Mutating a minibinder against a bacterial DUF1203 domain-containing protein

A loop histidine marks one side of the site on this target, a bacterial DUF1203 domain-containing protein. Beside it lie several strands, a proline-rich loop and a glycine-rich loop near two arginines. The binder has 66 residues and meets this surface with its first helix, third helix and C-terminal tail. All structures and changes in binding here come from prediction, not measurement.

Target sequence: MISYRFAGITADIADHVRSHLSSPQYGHPVHVERATGYGPCRVCLDTFREGEEDRILFTYQPFADPAALPSPGPIYIHRESCPRFDAPMVPPALRRLPLVLEGYGPQGSLVRQERVGAREPGGLLDELFEDARLEYAHVRNAEAGCFIARVERVFVCG

Starting binder: SKEERNELLKKELSAYVAEAPKMSAEELREVVDKYEELVEDANKKVKAYYQVLKKYLKAAELGVDP

Co-folded model of the target and the binder:
């Protein structure tokens, strides 16, 4: 039984960043560069073609309240339009990354935090979402702590 | 006043956040070290900007993408 759904950042945010070259939340200019690393892109949740395409780095707050904690941080997206990931599965590109899962309650407070380690991330998400206090989760890079994706609870009712 | 100090720190740190994508790990470390004590009693907004810089620094030091 699948209890979760991964989604990239919204098209509205990505379109603004690509067209205005500024953070929609902070007004800071973005940084455009030729891709030199794995990523992932936070729209499609897939990798960059290193040396072959451009990417955009900007400061992003994944919470609706700009003053919310945890703090915002740097994220990458493709410079060119790419399809937004939105599916009830772990994006394959994330399986090669060291990940932390953060479970949040209805009031947006951090309830649980788990390093994925050697475990399968989908199975761990199933376990986390058995906790009725959790409404959604964030996935972060375990090394630098930067936001990767929001994971929605999917309530599969009989 | 505390309000004036927080507003100044917010402006300074926001400017560094805007430049952070172009800064080396050494440059980021210098800024992070410079503000470490200054932000200890600052408000949540100032501390949030400081934490952004620390994330840029951590990625740069490890040689990984943010």
């Amino acid at each position: 039984m699948i209890s979760y759904r991964f989604a990239g950042i919204t098209a509205d945010i990505a379109d603004h960043v690509r067209s205005h070259l500024s953070s929609p939340q902070y007004g800071h200019p973005v940084h455009v560069e030729r891709a030199t690393g794995y990523g992932p892109c936070r729209v499609c949740l897939d990798t960059f073609r290193e040396g072959e395409e451009d990417r955009i780095l900007f400061t992003y707050q994944p919470f609706a309240d700009p003053a919310a904690l945890p703090s915002p941080g740097p994220i990458y997206i493709h410079r060119e339009s790419c399809p937004r990931f939105d599916a009830p599965m772990v994006p394959p590109a994330l399986r090669r990354l060291p990940l932390v899962l953060e479970g949040y309650g209805p009031q947006g407070s951090l309830v649980r935090q788990e390093r994925v380690g050697a475990r399968e991330p989908g199975g761990l998400l199933d376990e986390l979402f058995e906790d009725a206090r959790l409404e959604y989760a964030h996935v972060r890079n375990a090394e630098a702590g930067c936001f990767i994706a929001r994971v929605e609870r999917v309530f599969v009712c009989g | 006043s505390k309000e004036e100090r927080n507003e100044l720190l917010k402006k300074e740190l926001s400017a560094y956040v805007a430049e952070a994508p172009k800064m080396s790990a050494e440059e980021l470390r210098e800024v992070v070290d410079k503000y470490e004590e200054l932000v200890e009693d600052a408000n949540k907004k100032v501390k949030a900007y400081y934490q952004v810089l620390k994330k840029y620094l951590k990625a740069a030091e490890l040689g990984v993408d943010p």

Mutations always refer to the binder. Each trial is compared with the parent, the best design up to that point.

Trial 1 is A18T, in the first helix, where the alanine rests against target His28. If tested, it should come out ahead of the parent, and it is carried forward. The threonine lies against target Pro29, while binder Tyr49 gains a hydrogen bond to His28. A slightly larger side chain may fill this edge better.

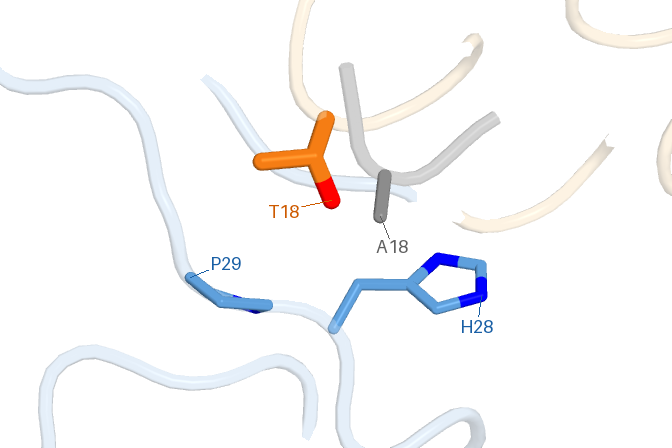
A18T beside target His28 and Pro29, with the old side chain gray, the new one orange and target residues blue. In every panel, a dashed line is a polar contact in that particular model; only those that persist from model to model count as bonds in the text.

Trial 2 is K22L/K45R. Binder Lys22, in the first helix, touches target His31, and Lys45, in the third, has no lasting contact. In this variant, predicted recognition is far poorer than in the parent. The model cannot place the binder reliably, so contacts offer no explanation and neither mutation can be singled out.

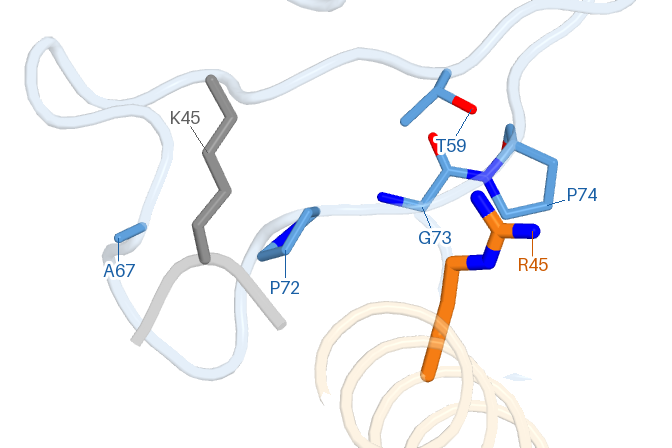
K45R overlaid on the parent's pose, with target Thr59, Ala67, Pro72, Gly73 and Pro74.

Trial 3 is P66F. The binder's terminal proline sits on target Pro74 and Tyr76, with a backbone hydrogen bond to target Arg42. The mutation is predicted to compromise affinity. Phenylalanine keeps those contacts and adds target Leu57 and Cys146, but neighboring binder Asp65 trades its bond to the backbone of target Gly39 for one to Tyr76. The larger ring may shift the tail.

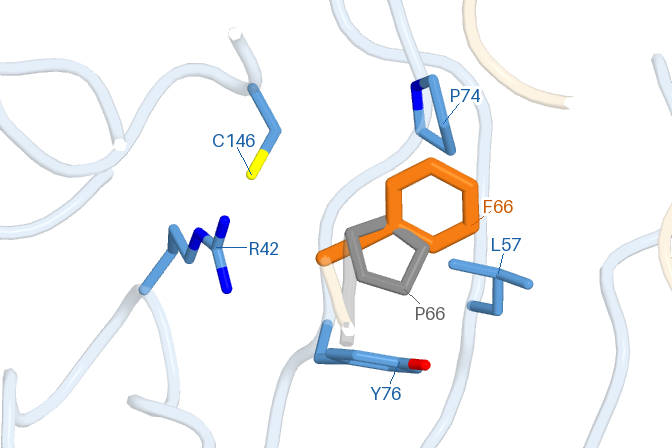
P66F with target Arg42, Leu57, Pro74, Tyr76 and Cys146.

Trial 4 is K55H/K58R, both in the third helix. Binder Lys55 lies along target Pro74, Gly145 and Cys146 and hydrogen bonds to the backbone of target Pro72; Lys58 touches target Ala144. If tested, the pair should fall far behind the parent. Arginine keeps Ala144 and adds target Glu143, while histidine retains the packing but loses the backbone bond. Its shorter reach is a plausible cause, though not an isolated one.

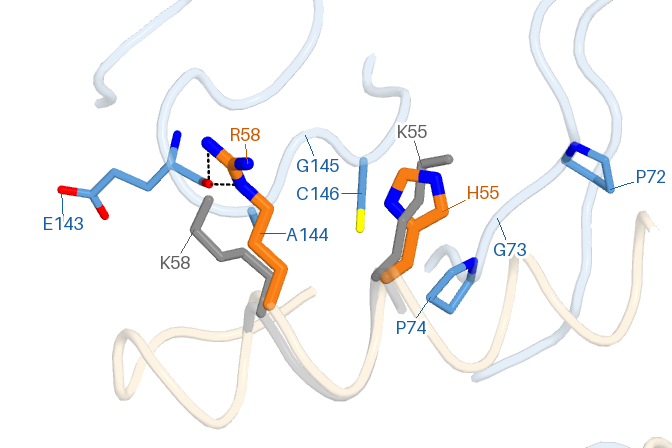
K55H/K58R with target Pro72 to Pro74 and Glu143 to Cys146.

Trial 5 is P21S/K55N. Binder Pro21, in the first helix, rests on target His31 and Leu57, and Lys55 still bonds to the target's Pro72 backbone. Recognition is expected to be far poorer, and no dependable pose emerges. Both replacements are small and polar, so lost nonpolar contact on either helix could be responsible.

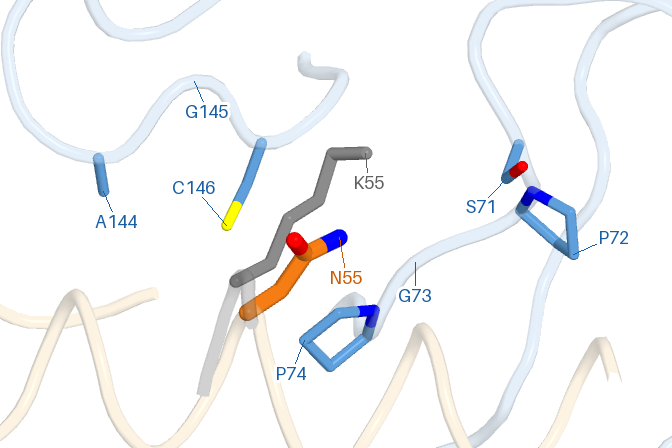
K55N with target Ser71 to Pro74 and Ala144 to Cys146.

Trial 6 is Q51L/V52S, in the third helix. Binder Gln51 has no regular partner, and Val52 sits on target Pro72. The mutations severely compromise predicted affinity. Leucine reaches target Ser71, and serine hydrogen bonds to the Pro72 backbone while binder Lys55 loses its own bond there. The hydroxyl may compete with the lysine while supplying less nonpolar surface than valine.

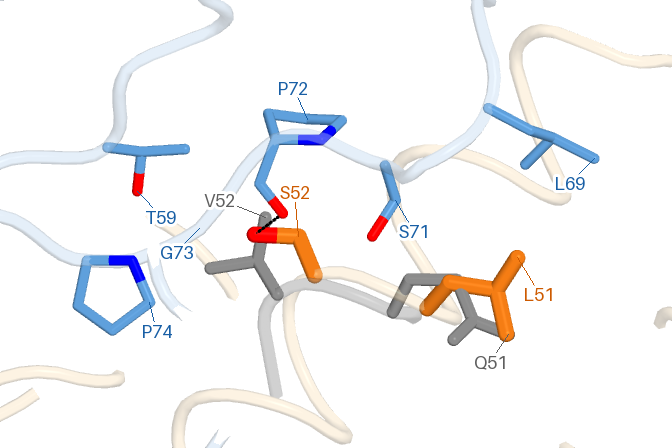
Q51L/V52S with target Thr59, Leu69 and Ser71 to Pro74.

Trial 7 is V17I/K45L/L57A. Binder Val17, in the first helix, touches target His28, while binder Lys45 and Leu57 have no steady partners on the target. If tested, this variant should outperform the parent, and all three mutations are carried forward. Isoleucine stays on His28, the new leucine meets target Pro66, and the alanine remains out of contact. Binder Val52 also gains target Gly73. Added nonpolar packing is the likely benefit, but this trial cannot divide the credit.

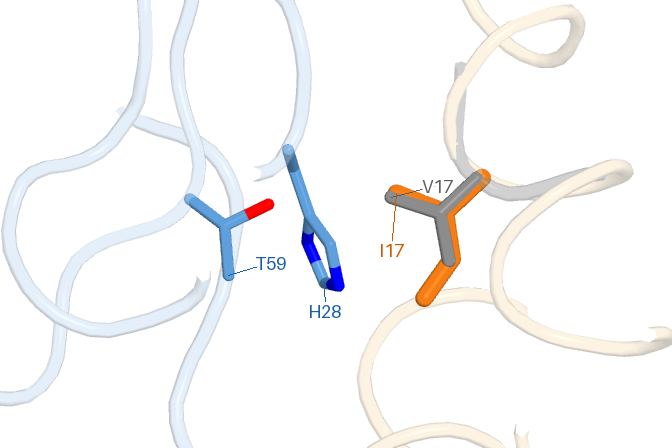
V17I with target His28 and Thr59.

Trial 8 is I17S/P21Q. Binder Ile17 leans on target His28, and Pro21 on target His31 and Leu57. In this variant, modelled recognition is much poorer, with no trustworthy placement of the binder. Making both side chains polar probably removes much of the first helix's nonpolar hold on the target.

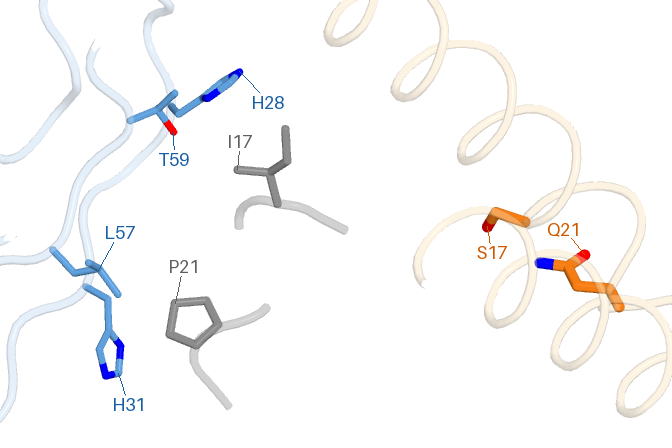
I17S/P21Q overlaid on the parent's pose, with target His28, His31, Leu57 and Thr59.

Trial 9 is L45E/Y49F/K58R, all in the third helix. Binder Leu45 touches target Pro66, Tyr49 lies against target Tyr26 and His28 and hydrogen bonds to the latter, and Lys58 touches target Ala144. Together the mutations are predicted to weaken binding. Glutamate loses the proline contact, phenylalanine keeps the packing without the hydrogen bond, and arginine stays on Ala144. Either loss could account for the decline.

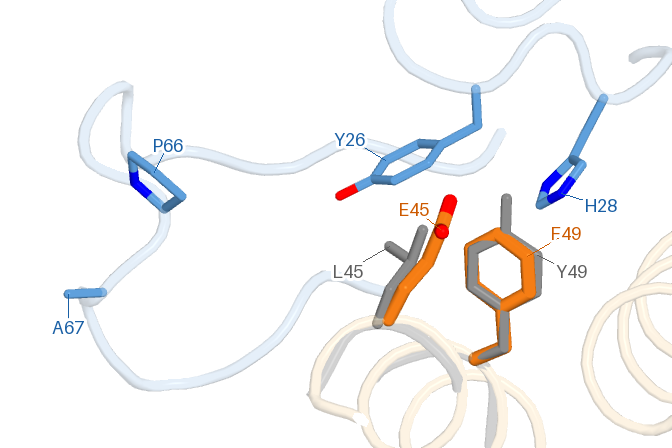
L45E and Y49F with target Tyr26, His28, Pro66 and Ala67.

Trial 10 is K55Y/K58P. In this parent, binder Lys55 bonds to target Ser71 and the Pro72 backbone and lies close to the like-charged target Arg140; Lys58 touches target Ala144. If tested, the variant should trail the parent badly. Its pose is unresolved. Proline may disrupt the third helix, and tyrosine cannot reproduce the lysine's flexible reach.

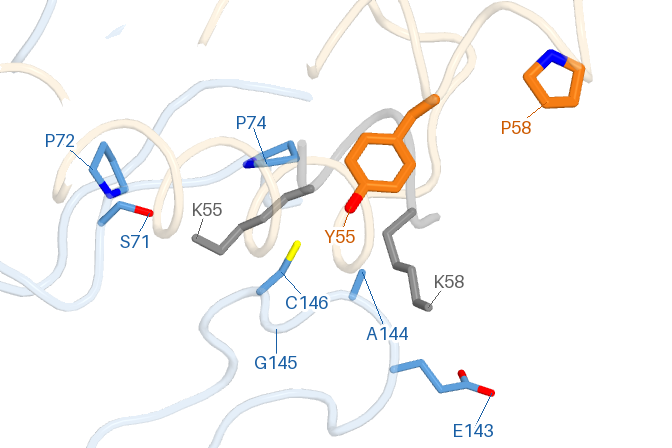
K55Y/K58P overlaid on the parent's pose, with target Ser71, Pro72, Pro74 and Glu143 to Cys146.

Trial 11 is A48N/V52Y. In the third helix, binder Ala48 touches target Pro72, and Val52 fits against target Thr59, Pro72 and Gly73. Computed recognition is far below the parent's. Asparagine adds target Ser71, and tyrosine exchanges Pro72 for target Pro74. Binder Pro21, Leu45 and Lys55 each lose a packing contact, suggesting that the extra bulk pushes the binder out of position.

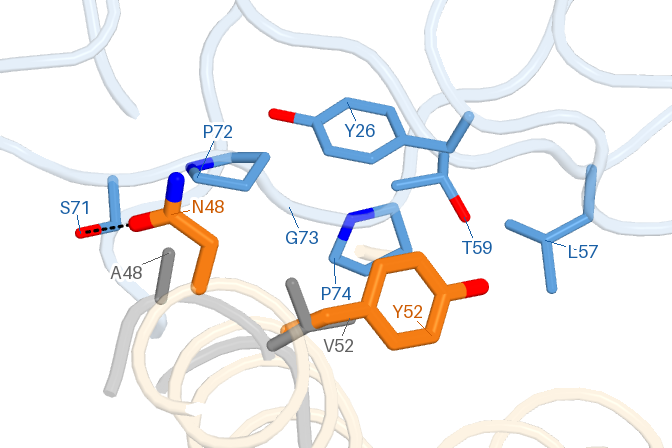
A48N/V52Y with target Tyr26, Leu57, Thr59 and Ser71 to Pro74.

Trial 12 is L45D, replacing the leucine that rests on target Pro66. The mutation is expected to compromise affinity. Aspartate makes no lasting contact, and nothing else changes at the interface. This isolates position 45 and, in agreement with the earlier glutamate, suggests that the target's proline favors a nonpolar partner.

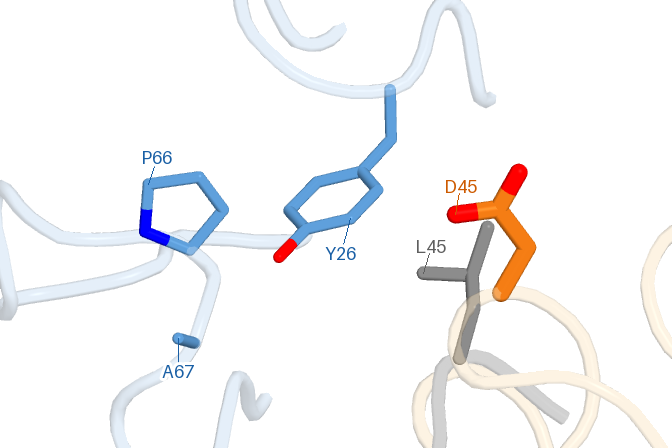
L45D with target Tyr26, Pro66 and Ala67.

Trial 13 is Y49D/D65N/P66K. Binder Tyr49 contacts target Tyr26 and His28. In the tail, Asp65 forms a salt bridge with target Arg55 and bonds to the backbone of target Tyr38 and Gly39, while binder Pro66 sits on target Pro74, Tyr76 and Cys146. If tested, the variant should finish far behind the parent. Aspartate 49 keeps a bond to His28 but no packing, asparagine only grazes its surroundings, and lysine retains most of the proline's contacts. The lost ring and lost salt bridge are both plausible causes.

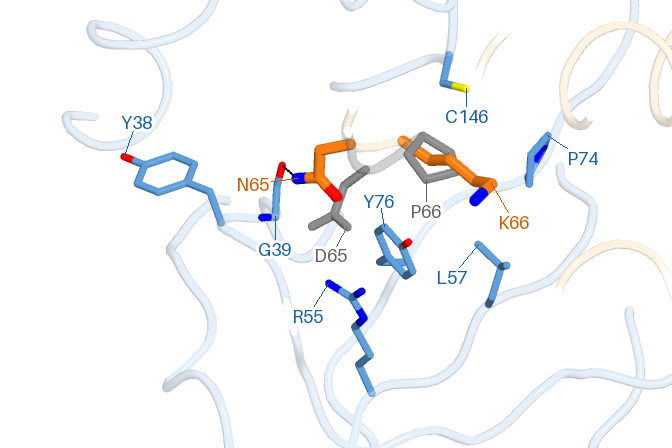
D65N and P66K with target Tyr38, Gly39, Arg55, Leu57, Pro74, Tyr76 and Cys146.

Trial 14 is V52E/K55L. Binder Val52 sits on target Thr59, Pro72 and Gly73, and Lys55 bonds to target Ser71 and the Pro72 backbone. In this variant, recognition is predicted to be poorer. Glutamate keeps the packing and gains a hydrogen bond to Thr59, while leucine touches only target Pro74 and Gly145. The new bond, and the removal of a positive charge near target Arg140, apparently do not repay the lysine's lost bonds or the cost of a confined carboxylate.

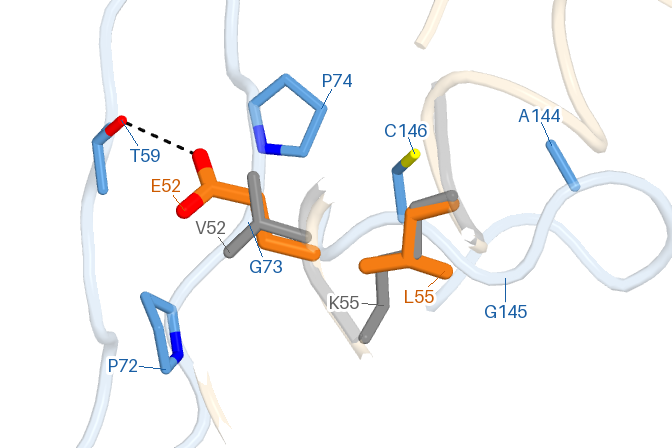
V52E/K55L with target Thr59, Pro72 to Pro74 and Ala144 to Cys146.

Trial 15 is Y49H/K58R. Binder Tyr49 lies against target Tyr26 and His28, bonding to the latter, and Lys58 touches target Ala144. The mutations boost predicted affinity, and both are carried forward. The new residues keep the same contacts, and binder Ser14 regains a hydrogen bond to His28 lost in trial 7. A smaller polar ring may seat better here, but the contacts explain little and neither mutation is tested alone.

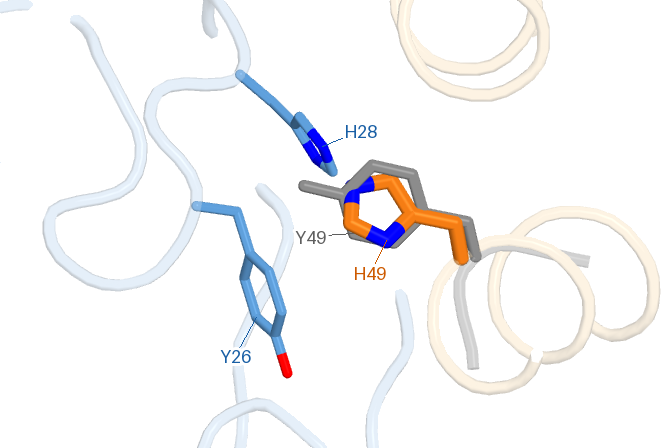
Y49H with target Tyr26 and His28.

Trial 16 is P21V, at the proline resting on target His31 and Leu57. If tested, it should land far behind the parent. No reliable pose is found even though valine is nonpolar and similar in size. Since serine and glutamine also appear in much poorer variants, the proline's ring shape or backbone constraint probably matters.

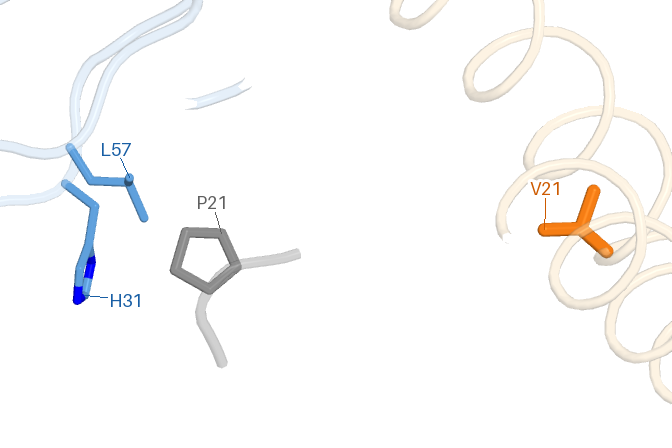
P21V overlaid on the parent's pose, with target His31 and Leu57.

Trial 17 is D65N, at the aspartate paired with target Arg55 and bonded to the backbone of target Tyr38 and Gly39. Predicted recognition is far poorer, and the model no longer settles on a pose. Asparagine has nearly the same shape but no charge, which points to the carboxylate as an anchor. This mutation could by itself account for the drop in trial 13.

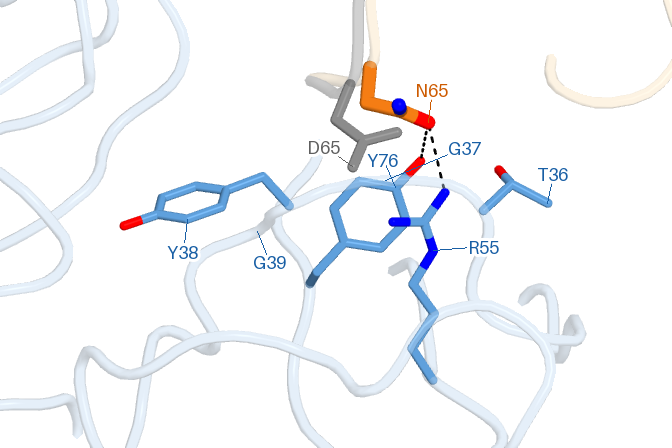
D65N with target Thr36 to Gly39, Arg55 and Tyr76.

Trial 18 is H49S/K55Y. Binder His49 contacts target Tyr26 and His28, and Lys55 now bonds to the backbone of target Pro70 and Pro72. The mutations are expected to compromise affinity heavily. Serine loses contact with the target. Tyrosine packs broadly and hydrogen bonds to target Arg140, but gives up both backbone bonds. Losing the ring at 49, the amine at 55, or both probably outweighs that new bond.

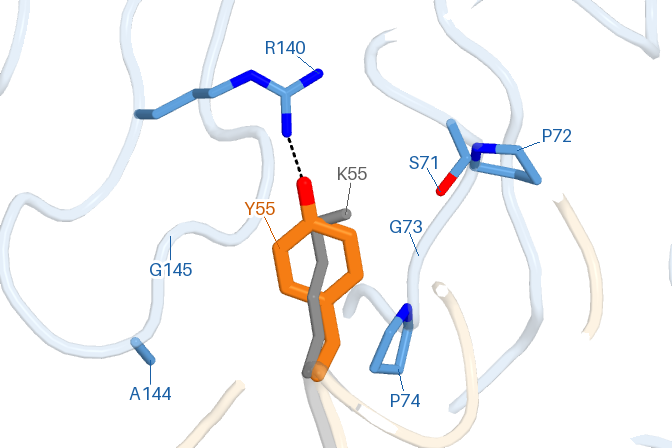
K55Y with target Ser71 to Pro74, Arg140, Ala144 and Gly145.

The best design overall comes from trial 15 and carries V17I/A18T/K45L/Y49H/L57A/K58R. It is predicted to bind far better than the starting design, and its interface is modelled with confidence.

Final binder: SKEERNELLKKELSAYITEAPKMSAEELREVVDKYEELVEDANKLVKAHYQVLKKYARAAELGVDP

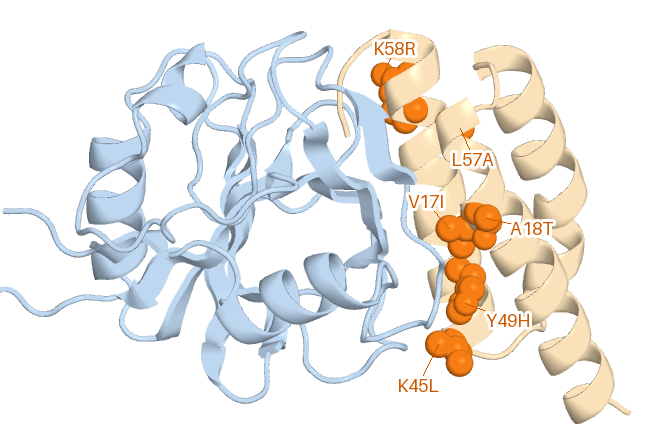
The final complex, with the target pale blue, the binder pale orange and the side chains that differ from the start as orange spheres.

The predictions most clearly favor keeping binder Asp65, charged and facing target Arg55, and binder Pro21, against target His31 and Leu57. Even a conservative replacement of either brings a large predicted loss. Single mutations also favor threonine over alanine at binder position 18, leucine over aspartate at 45 beside the target's Pro66, and proline over phenylalanine at the binder's terminus.

The remaining preferences rest on combined mutations and are less certain. Around target His28, the predictions favor a branched nonpolar residue at binder position 17 and a ring able to hydrogen bond at 49. Along the target's proline-rich loop, they favor a compact valine at 52 and a lysine at 55 that reaches the backbone, despite nearby target Arg140. Position 58 accommodates lysine or arginine. They disfavor added bulk at 48 and 52, polar replacements at the nonpolar contacts, and proline within the third helix. A new hydrogen bond is a poor guide by itself, since several variants gain one and still lose predicted affinity.